Q: The target is a type II bacterial toxin-antitoxin system ParE-like toxin domain-containing protein from Nitrososphaerota.

Target sequence: MWQIERTRLFATSYRKLSSELQKKTDDAILTLAKSESPTDLGILKKGKFKGYLAYELGRSYRLIYKVINQQKIILLIVVGDHKSVYGKD

Starting nanobody, numbered sequentially along the chain: QVQLVESGGGLVQTGGSLRLSCAASGRTDDRMSVGWFRQAPGKEREFVSSIFGILGTTFYANSVKGRFTISRDNAKNTVYLQMNSLKAEDTAVYYCAARVYDLDPSGRVIAEAYWGQGTQVTVSS

A model of the two together, with the target as the first chain:
Amino acid sequence: MWQIERTRLFATSYRKLSSELQKKTDDAILTLAKSESPTDLGILKKGKFKGYLAYELGRSYRLIYKVINQQKIILLIVVGDHKSVYGKD
Amino acid sequence: QVQLVESGGGLVQTGGSLRLSCAASGRTDDRMSVGWFRQAPGKEREFVSSIFGILGTTFYANSVKGRFTISRDNAKNTVYLQMNSLKAEDTAVYYCAARVYDLDPSGRVIAEAYWGQGTQVTVSS
Repeated sequence: MWQIERTRLFATSYRKLSSELQKKTDDAILTLAKSESPTDLGILKKGKFKGYLAYELGRSYRLIYKVINQQKIILLIVVGDHKSVYGKD
Repeated sequence: QVQLVESGGGLVQTGGSLRLSCAASGRTDDRMSVGWFRQAPGKEREFVSSIFGILGTTFYANSVKGRFTISRDNAKNTVYLQMNSLKAEDTAVYYCAARVYDLDPSGRVIAEAYWGQGTQVTVSS
């Protein structure tokens, strides 16, 4: 099982979510932690978020994370809708 | 900014018990990773126990396994270390620490550690 850590940005963004989305995020975190290859569960990002992975949380919401293989850590970066995650508008 | 305050230290006889608390304040978030470390006079600070990540996975140094138990109360932003069957070798100043991750302006991950001021545990026969 992978160890889950988070950034301050994740903590702040998570608190802004509805309780429904928080539950979906918690379920996603568990799925990532139990996976043999959490890199395969996300879409590799380009541009501003190059090197990060995006896990879809339904229609418009994303969990952005990074895998640190050497320490077996999944680092949660930010969660939210497209505008909140990638920037304004 | 995270502030950590330890409490619960004191003088106890060999075989006794103490419960340490690490209360977090400031920019506190649910499921914060917290570790306990200790330092005896003239020795390097050593790892004791941690509760790691959102899932709350626990780790223990071999010297304390079976005697110490770490737990977390997220509603109170407090981590506890229950220390049983205390030995003279457990005498030390005990520190709690939290690790906080941030991003620099270029989007690289950085980690910062925050330390409490420490609480003295003295085990006498």

A: Every structure here, and every gain, loss or lack of change in binding, is a computational estimate rather than a measurement.

Q: What does R31T do in the nanobody's CDR1?

A: It is predicted to be harmless, and the parent stays as it is. The arginine only grazes target Y14, whereas threonine hydrogen bonds to target R6 through both backbone and side chain. In CDR2, L55 gains contact with target I29, but I54 loses its packing and backbone hydrogen bond with target I4. The gains and losses may cancel.

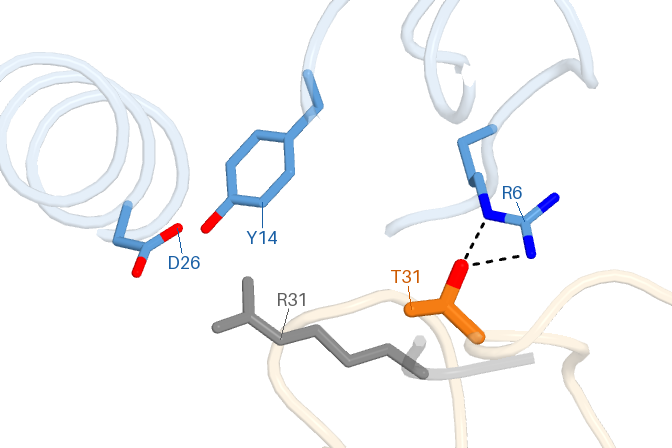
R31T beside target R6, Y14 and D26, with the old side chain gray, the new one orange and target residues blue. Dashes in these pictures mark polar contacts in a single prediction; the text follows the consensus of the predictions, so the two can differ.

Q: And Y101T, in CDR3?

A: The design ranks worse and is dropped. The tyrosine lies against target E5, R6, T7 and L75, and its backbone hydrogen bonds to that of target R8. With threonine, the nanobody cannot be placed reliably on the target. A short, branched side chain probably cannot cover the surface that the ring spans.

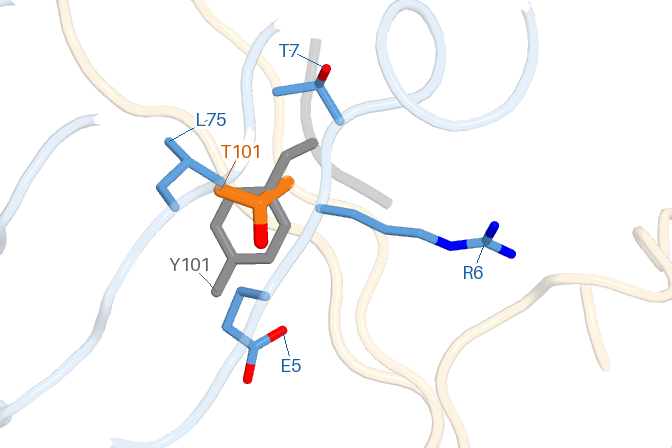
Y101T with target E5, R6, T7 and L75.

Q: What happens with I54F in CDR2?

A: Predicted binding is unchanged, so isoleucine stays. It rests against target I4 and R6. Phenylalanine keeps I4, including the backbone hydrogen bond, and trades R6 for the largely hydrophobic group of target F10, Y14, I29 and L76. Neighboring L55 also reaches target I29 and L30. There seems to be room for a ring, though the extra contacts bring no evident benefit.

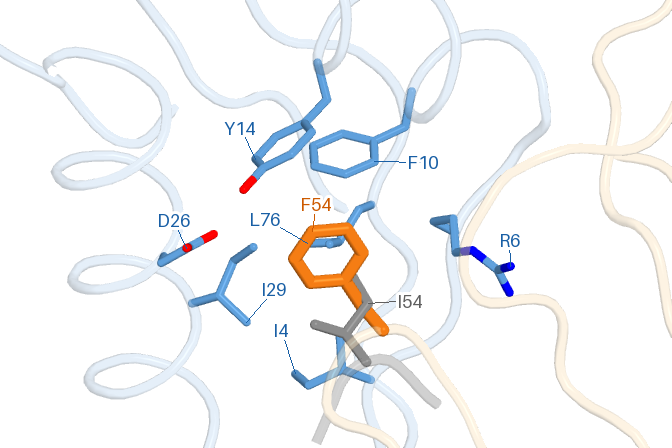
I54F among target I4, R6, F10, Y14, D26, I29 and L76.

Q: How does S33R fare in CDR1?

A: It is predicted to be harmful and is not kept. Serine hydrogen bonds to target E5, and with arginine the model finds no dependable binding arrangement. Although a positive charge might seem a natural partner for glutamate, arginine may be too long for a space where serine already reaches.

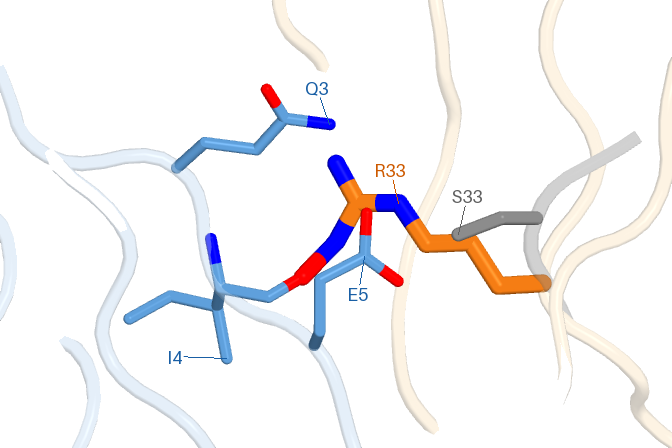
S33R next to target Q3, I4 and E5.

Q: What about D29Y, D30G, F59L and Y101S together?

A: The modelled interaction gets weaker, and the set is discarded. In the parent's CDR1, D29 forms a salt bridge with target R6 and touches A11, while D30 skims R6. F59 in CDR2 leans on target Q3, and Y101 covers target E5 to T7 and L75. The mutant's position is uncertain. Losing the tyrosine could be enough, but these mutations cannot be judged separately.

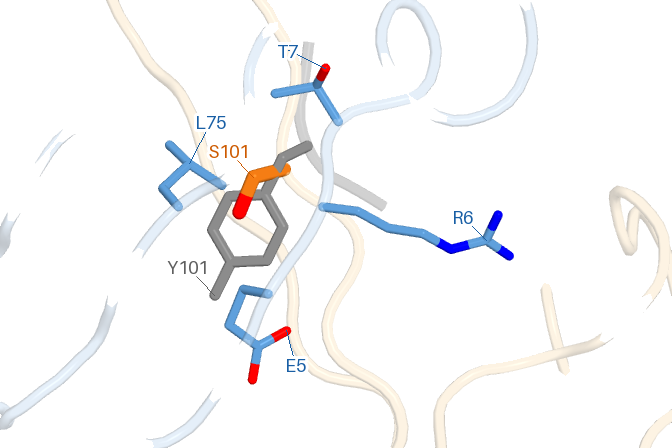
Y101S with target E5, R6, T7 and L75.

Q: Next come R27N, F52W, L55Y and Y101V. What is the result?

A: This combination ranks worse, leaving the parent in place. Originally, R27 in CDR1 lies against the like-charged target R8. In CDR2, F52 brushes target Q3 and E5, and L55 touches target I4. No trustworthy complex emerges after the mutations. Valine lacks the reach of Y101, and the larger rings might crowd CDR2, but no single cause is isolated.

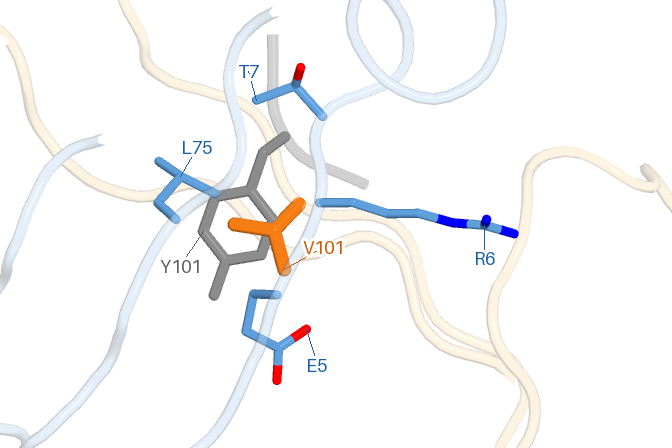
Y101V with target E5, R6, T7 and L75.

Q: What does Y101D do on its own?

A: Predicted binding is reduced, and tyrosine is retained. The aspartate version has no well-defined placement. It could in principle pair with target R6 or R8, but it also brings negative charge near target E5 and offers little to L75. As with threonine, the missing ring is a likely explanation.

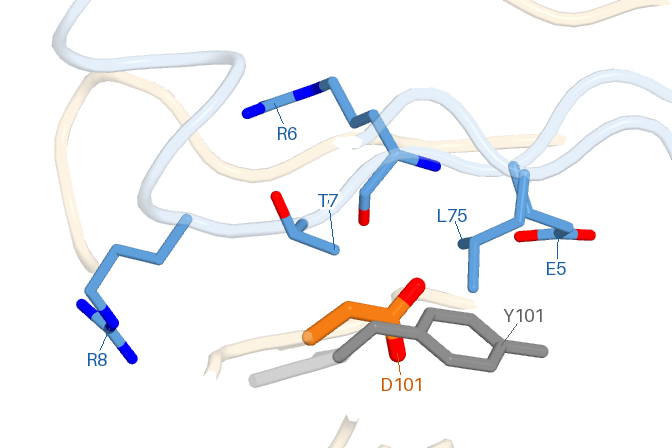
Y101D near target E5, R6, T7, R8 and L75.

Q: And L103G, further along CDR3?

A: That design ranks worse and is set aside. Leucine makes a hydrophobic contact with I77 on a target strand, and with glycine the binding geometry becomes uncertain. Removing the side chain presumably leaves that surface uncovered, and may also make the loop more flexible.

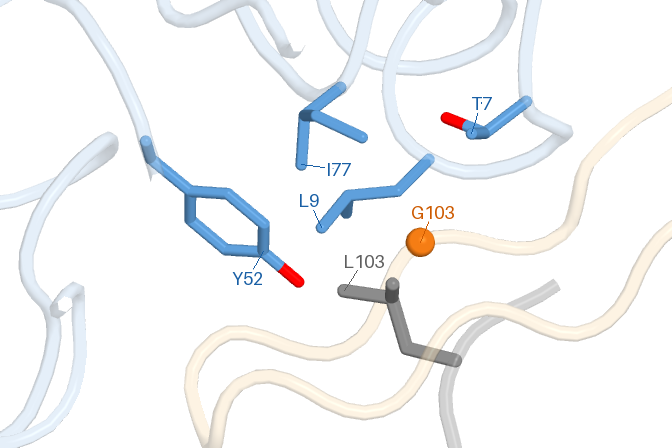
L103G with target T7, L9, Y52 and I77.

Q: What comes of F52D in CDR2?

A: It is predicted to be helpful, and this design becomes the parent. Phenylalanine only brushes target Q3 and E5, and aspartate has just a faint contact with target I4. Elsewhere, R31 gains a backbone hydrogen bond to target R6 and contact with Y14, and I54 reaches target L76. Meanwhile R27 and D29 lose their packing against target R8 and A11, respectively, and I54 loses its backbone bond to target I4. A smaller residue may let the loops settle differently, though the contacts give no clear reason for the gain.

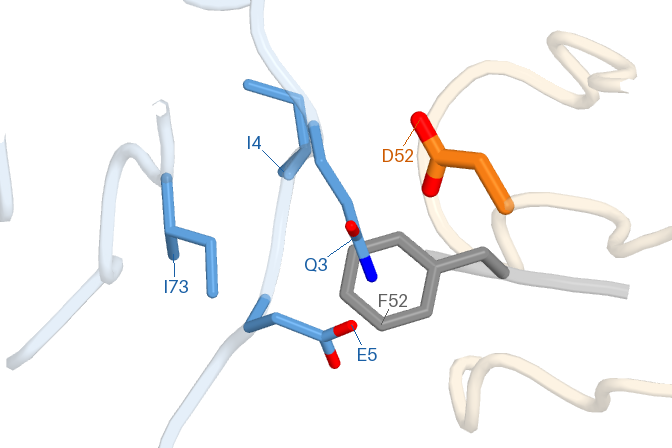
F52D beside target Q3, I4, E5 and I73.

Q: Does Y114L, at the end of CDR3, matter?

A: The ranking is about the same, and the mutation is not adopted. Neither side chain has a consistent contact with the target. Nanobody V100 loses its contact with target R8, apparently at little cost.

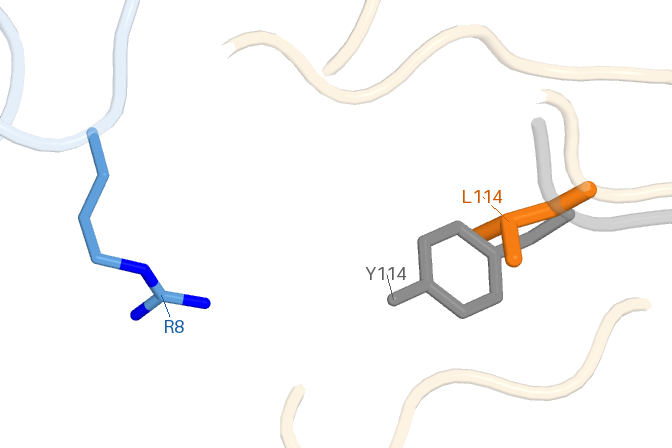
Y114L with target R8.

Q: How do S33G, D52I, G107D and R108Y do as a group?

A: Predicted binding is greatly reduced, so none is carried forward. In this parent, S33 hydrogen bonds to the backbone of target I4, which D52 lightly touches. In CDR3, the G107 backbone hydrogen bonds to target Y52, and R108 grazes that same tyrosine. The mutant cannot be positioned with confidence. Losing the serine hydroxyl or undoing the aspartate at nanobody position 52 could contribute, but the blame cannot be divided.

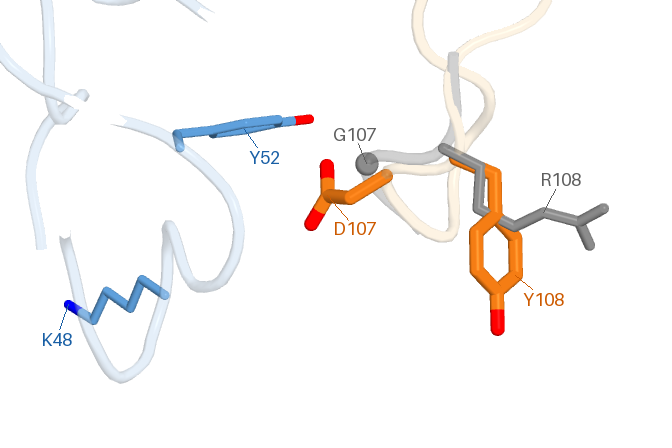
G107D and R108Y near target K48 and Y52.

Q: What about G107N alone?

A: The modelled interaction gets stronger, making this the new parent. Asparagine keeps the backbone hydrogen bond to target Y52. It also lies against K48 and F49 in a target loop and hydrogen bonds to the K48 backbone. Elsewhere, V109 gains contact with target Y52, and D30 forms a salt bridge with target R15. A neutral polar side chain appears to engage a surface that glycine cannot reach.

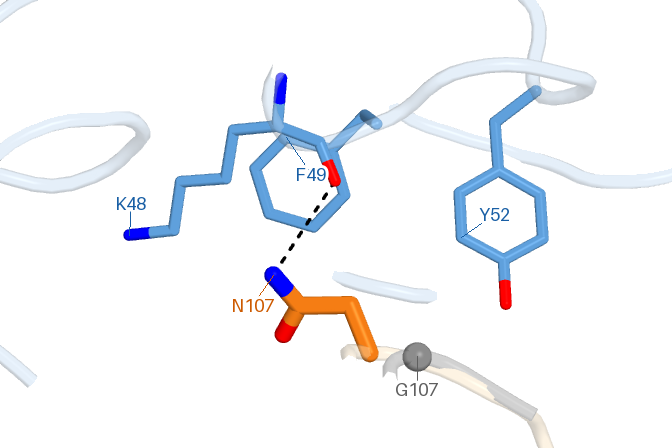
G107N with target K48, F49 and Y52.

Q: What follows from S33R, T57N, Y101R and N107D?

A: The design ranks far worse and is rejected. In the parent, S33 hydrogen bonds to target E5, T57 in CDR2 skims target M1, Y101 covers target E5, T7 and L75, and N107 engages target K48, F49 and Y52. The mutant gives no reliable structure for the complex. S33R is already unfavorable alone, Y101R removes the ring, and aspartate lacks the amide hydrogen bond donor of N107, so several causes are plausible.

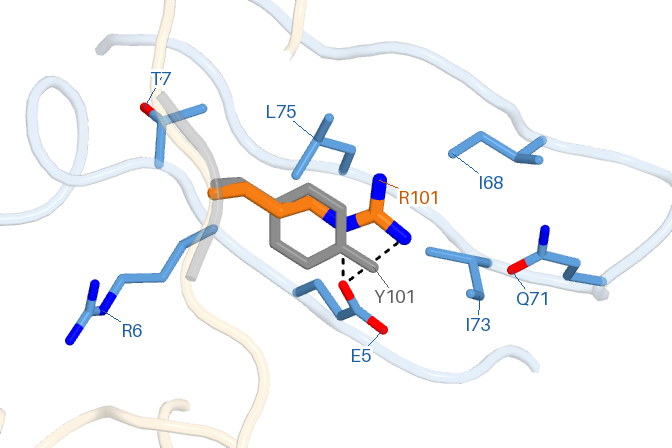
Y101R among target E5, R6, T7, I68, Q71, I73 and L75.

Q: What is the effect of R27Y in CDR1?

A: Predicted binding is essentially unchanged, and the parent keeps arginine. R27 makes a backbone hydrogen bond to target R8 but puts positive charge beside it. Tyrosine instead rests against R8 and hydrogen bonds to target R6. Removing the like charge sounds attractive, yet this exchange yields no clear advantage.

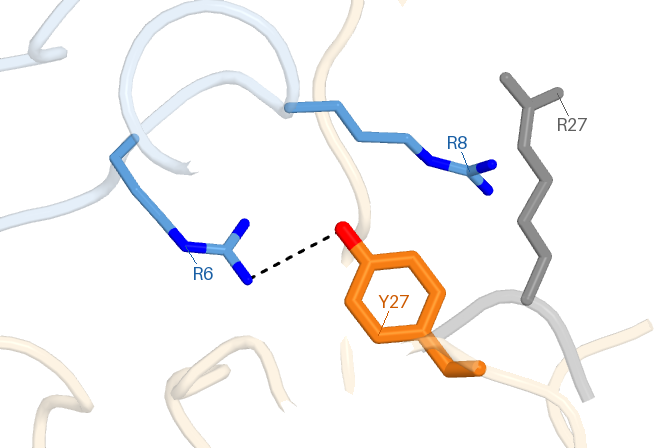
R27Y next to target R6 and R8.

Q: And A113Q in CDR3?

A: It is predicted to be harmless, but is not taken up. Neither alanine nor glutamine makes lasting contact with the target, which probably explains why a longer polar side chain makes so little difference.

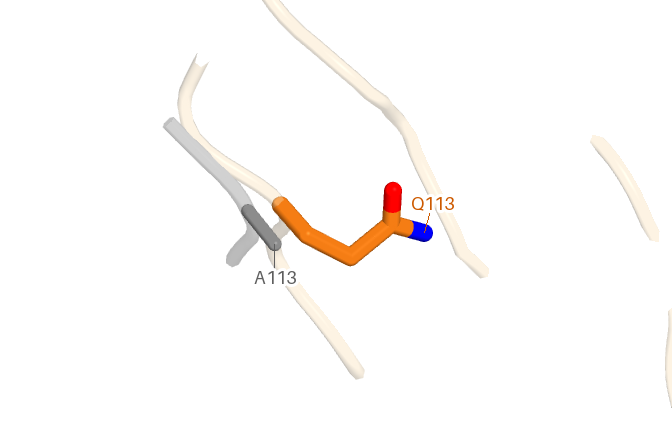
A113Q, with no target residue close enough to be drawn.

Q: What if R27Y comes with R31D, M32L and A111S?

A: Predicted binding is improved, and all four mutations enter the parent. The backbone hydrogen bonds from R27 to target R8 and from R31 to target R6 disappear. D31 only grazes R6, as M32 does in the parent, while Y27, L32 and the CDR3 residue S111 have no persistent target contact.

Elsewhere, D52 gains a hydrogen bond to the target I4 backbone, and the V109 backbone gains one to target Y52. V100 loses contact with target R8, and the bonds from Y101 to the R8 backbone and from N107 to the target K48 backbone are lost. A less positive CDR1 may suit the nearby target arginines, but no one mutation can be credited.

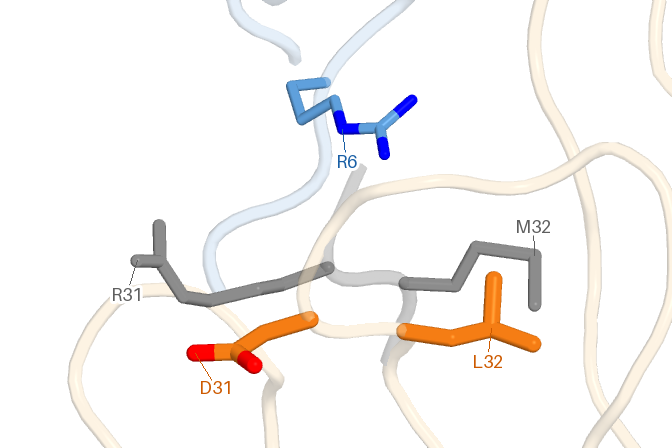
R31D and M32L with target R6.

Q: What does Y27N do from there?

A: The design ranks about the same, so tyrosine remains. Neither residue holds a steady contact with the target. Y101 recovers its backbone hydrogen bond with target R8, without an evident benefit. Nanobody position 27 seems to tolerate quite different side chains.

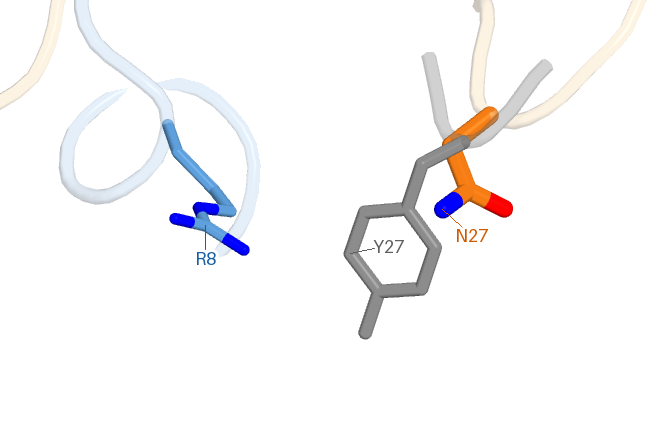
Y27N near target R8.

Q: How does L55F fare in CDR2?

A: The modelled interaction gets much weaker, and leucine is kept. Leucine sits against target I4, I29 and L30, where a strand meets a helix. Phenylalanine retains I29 and L30 but exchanges I4 for the charged target D26. Neighboring I54 loses target I29, although Y101 regains its backbone bond with target R8. The bulkier ring probably fits this hydrophobic site poorly, which would also be consistent with the earlier set containing L55Y.

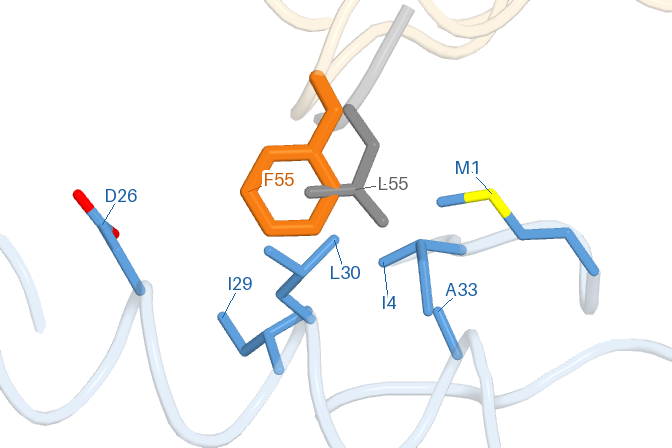
L55F among target M1, I4, D26, I29, L30 and A33.

Q: And V100L in CDR3?

A: It is predicted to be helpful and joins the parent. Neither valine nor leucine contacts the target consistently, and the only difference elsewhere is that I54 loses contact with target I29. The contacts do not explain the gain. Leucine might support the loop that presents Y101, but that is conjecture.

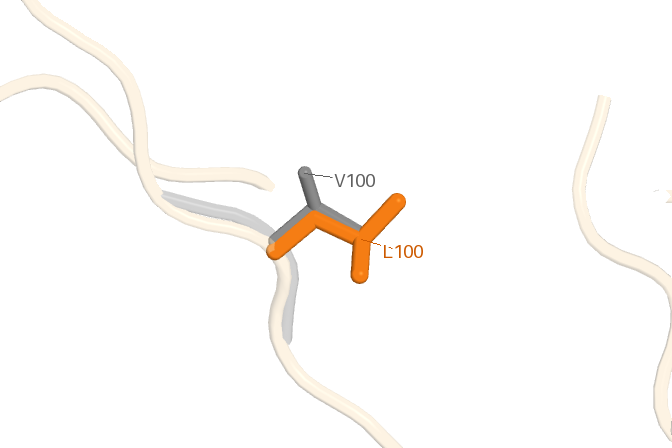
V100L, with no target residue near enough to be drawn.

Q: Which design is best overall?

A: The one from that last step, which carries R27Y, R31D, M32L, F52D, V100L, G107N and A111S. It ranks far better than the start, and its interface is predicted with confidence.

Final sequence: QVQLVESGGGLVQTGGSLRLSCAASGYTDDDLSVGWFRQAPGKEREFVSSIDGILGTTFYANSVKGRFTISRDNAKNTVYLQMNSLKAEDTAVYYCAARLYDLDPSNRVISEAYWGQGTQVTVSS

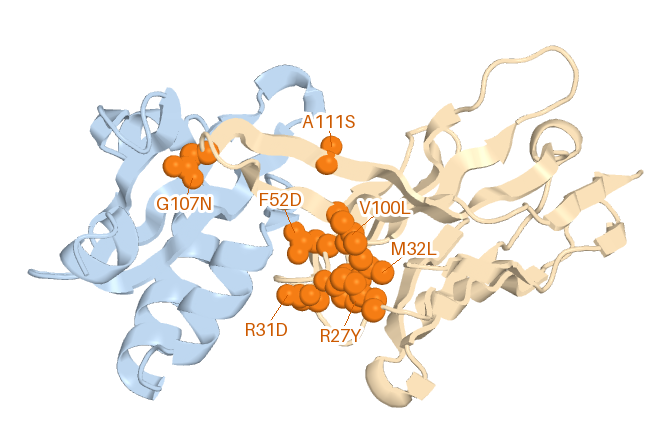
The whole final complex, with the target pale blue, the nanobody pale orange and side chains that differ from the start as orange spheres.

Q: What does this target want from a binder?

A: The predictions favor a CDR3 that covers the target's strands with aromatic and hydrophobic side chains: Y101 over target E5, T7 and L75, L103 on target T7 and I77, and V109 on target Y52 and L75. They also favor a neutral amide at nanobody position 107, against target K48 and F49, and leucine at position 100, whose benefit is unexplained.

Acidic residues appear to suit the target's arginines. In the final model, D29 forms salt bridges with target R6 and R15, D31 with R6, and D102 with target R8. Y27 also hydrogen bonds to R6 there, though that contact varies between models.

Along the target's first strand, the predictions favor small polar residues, with S33 hydrogen bonding to target E5 and D52 to the target I4 backbone. Beside them, I54 rests on target I4 and R6, and L55 fits against target I4, I29 and L30. T57 and F59 cover target M1, with F59 also reaching Q3.

The predictions argue against replacing Y101 with a small or charged residue, stripping the side chain from L103, putting arginine at nanobody position 33 or putting an aromatic ring at position 55. Nanobody positions 27, 54, 113 and 114 look more forgiving, and added contacts alone do not guarantee better predicted binding.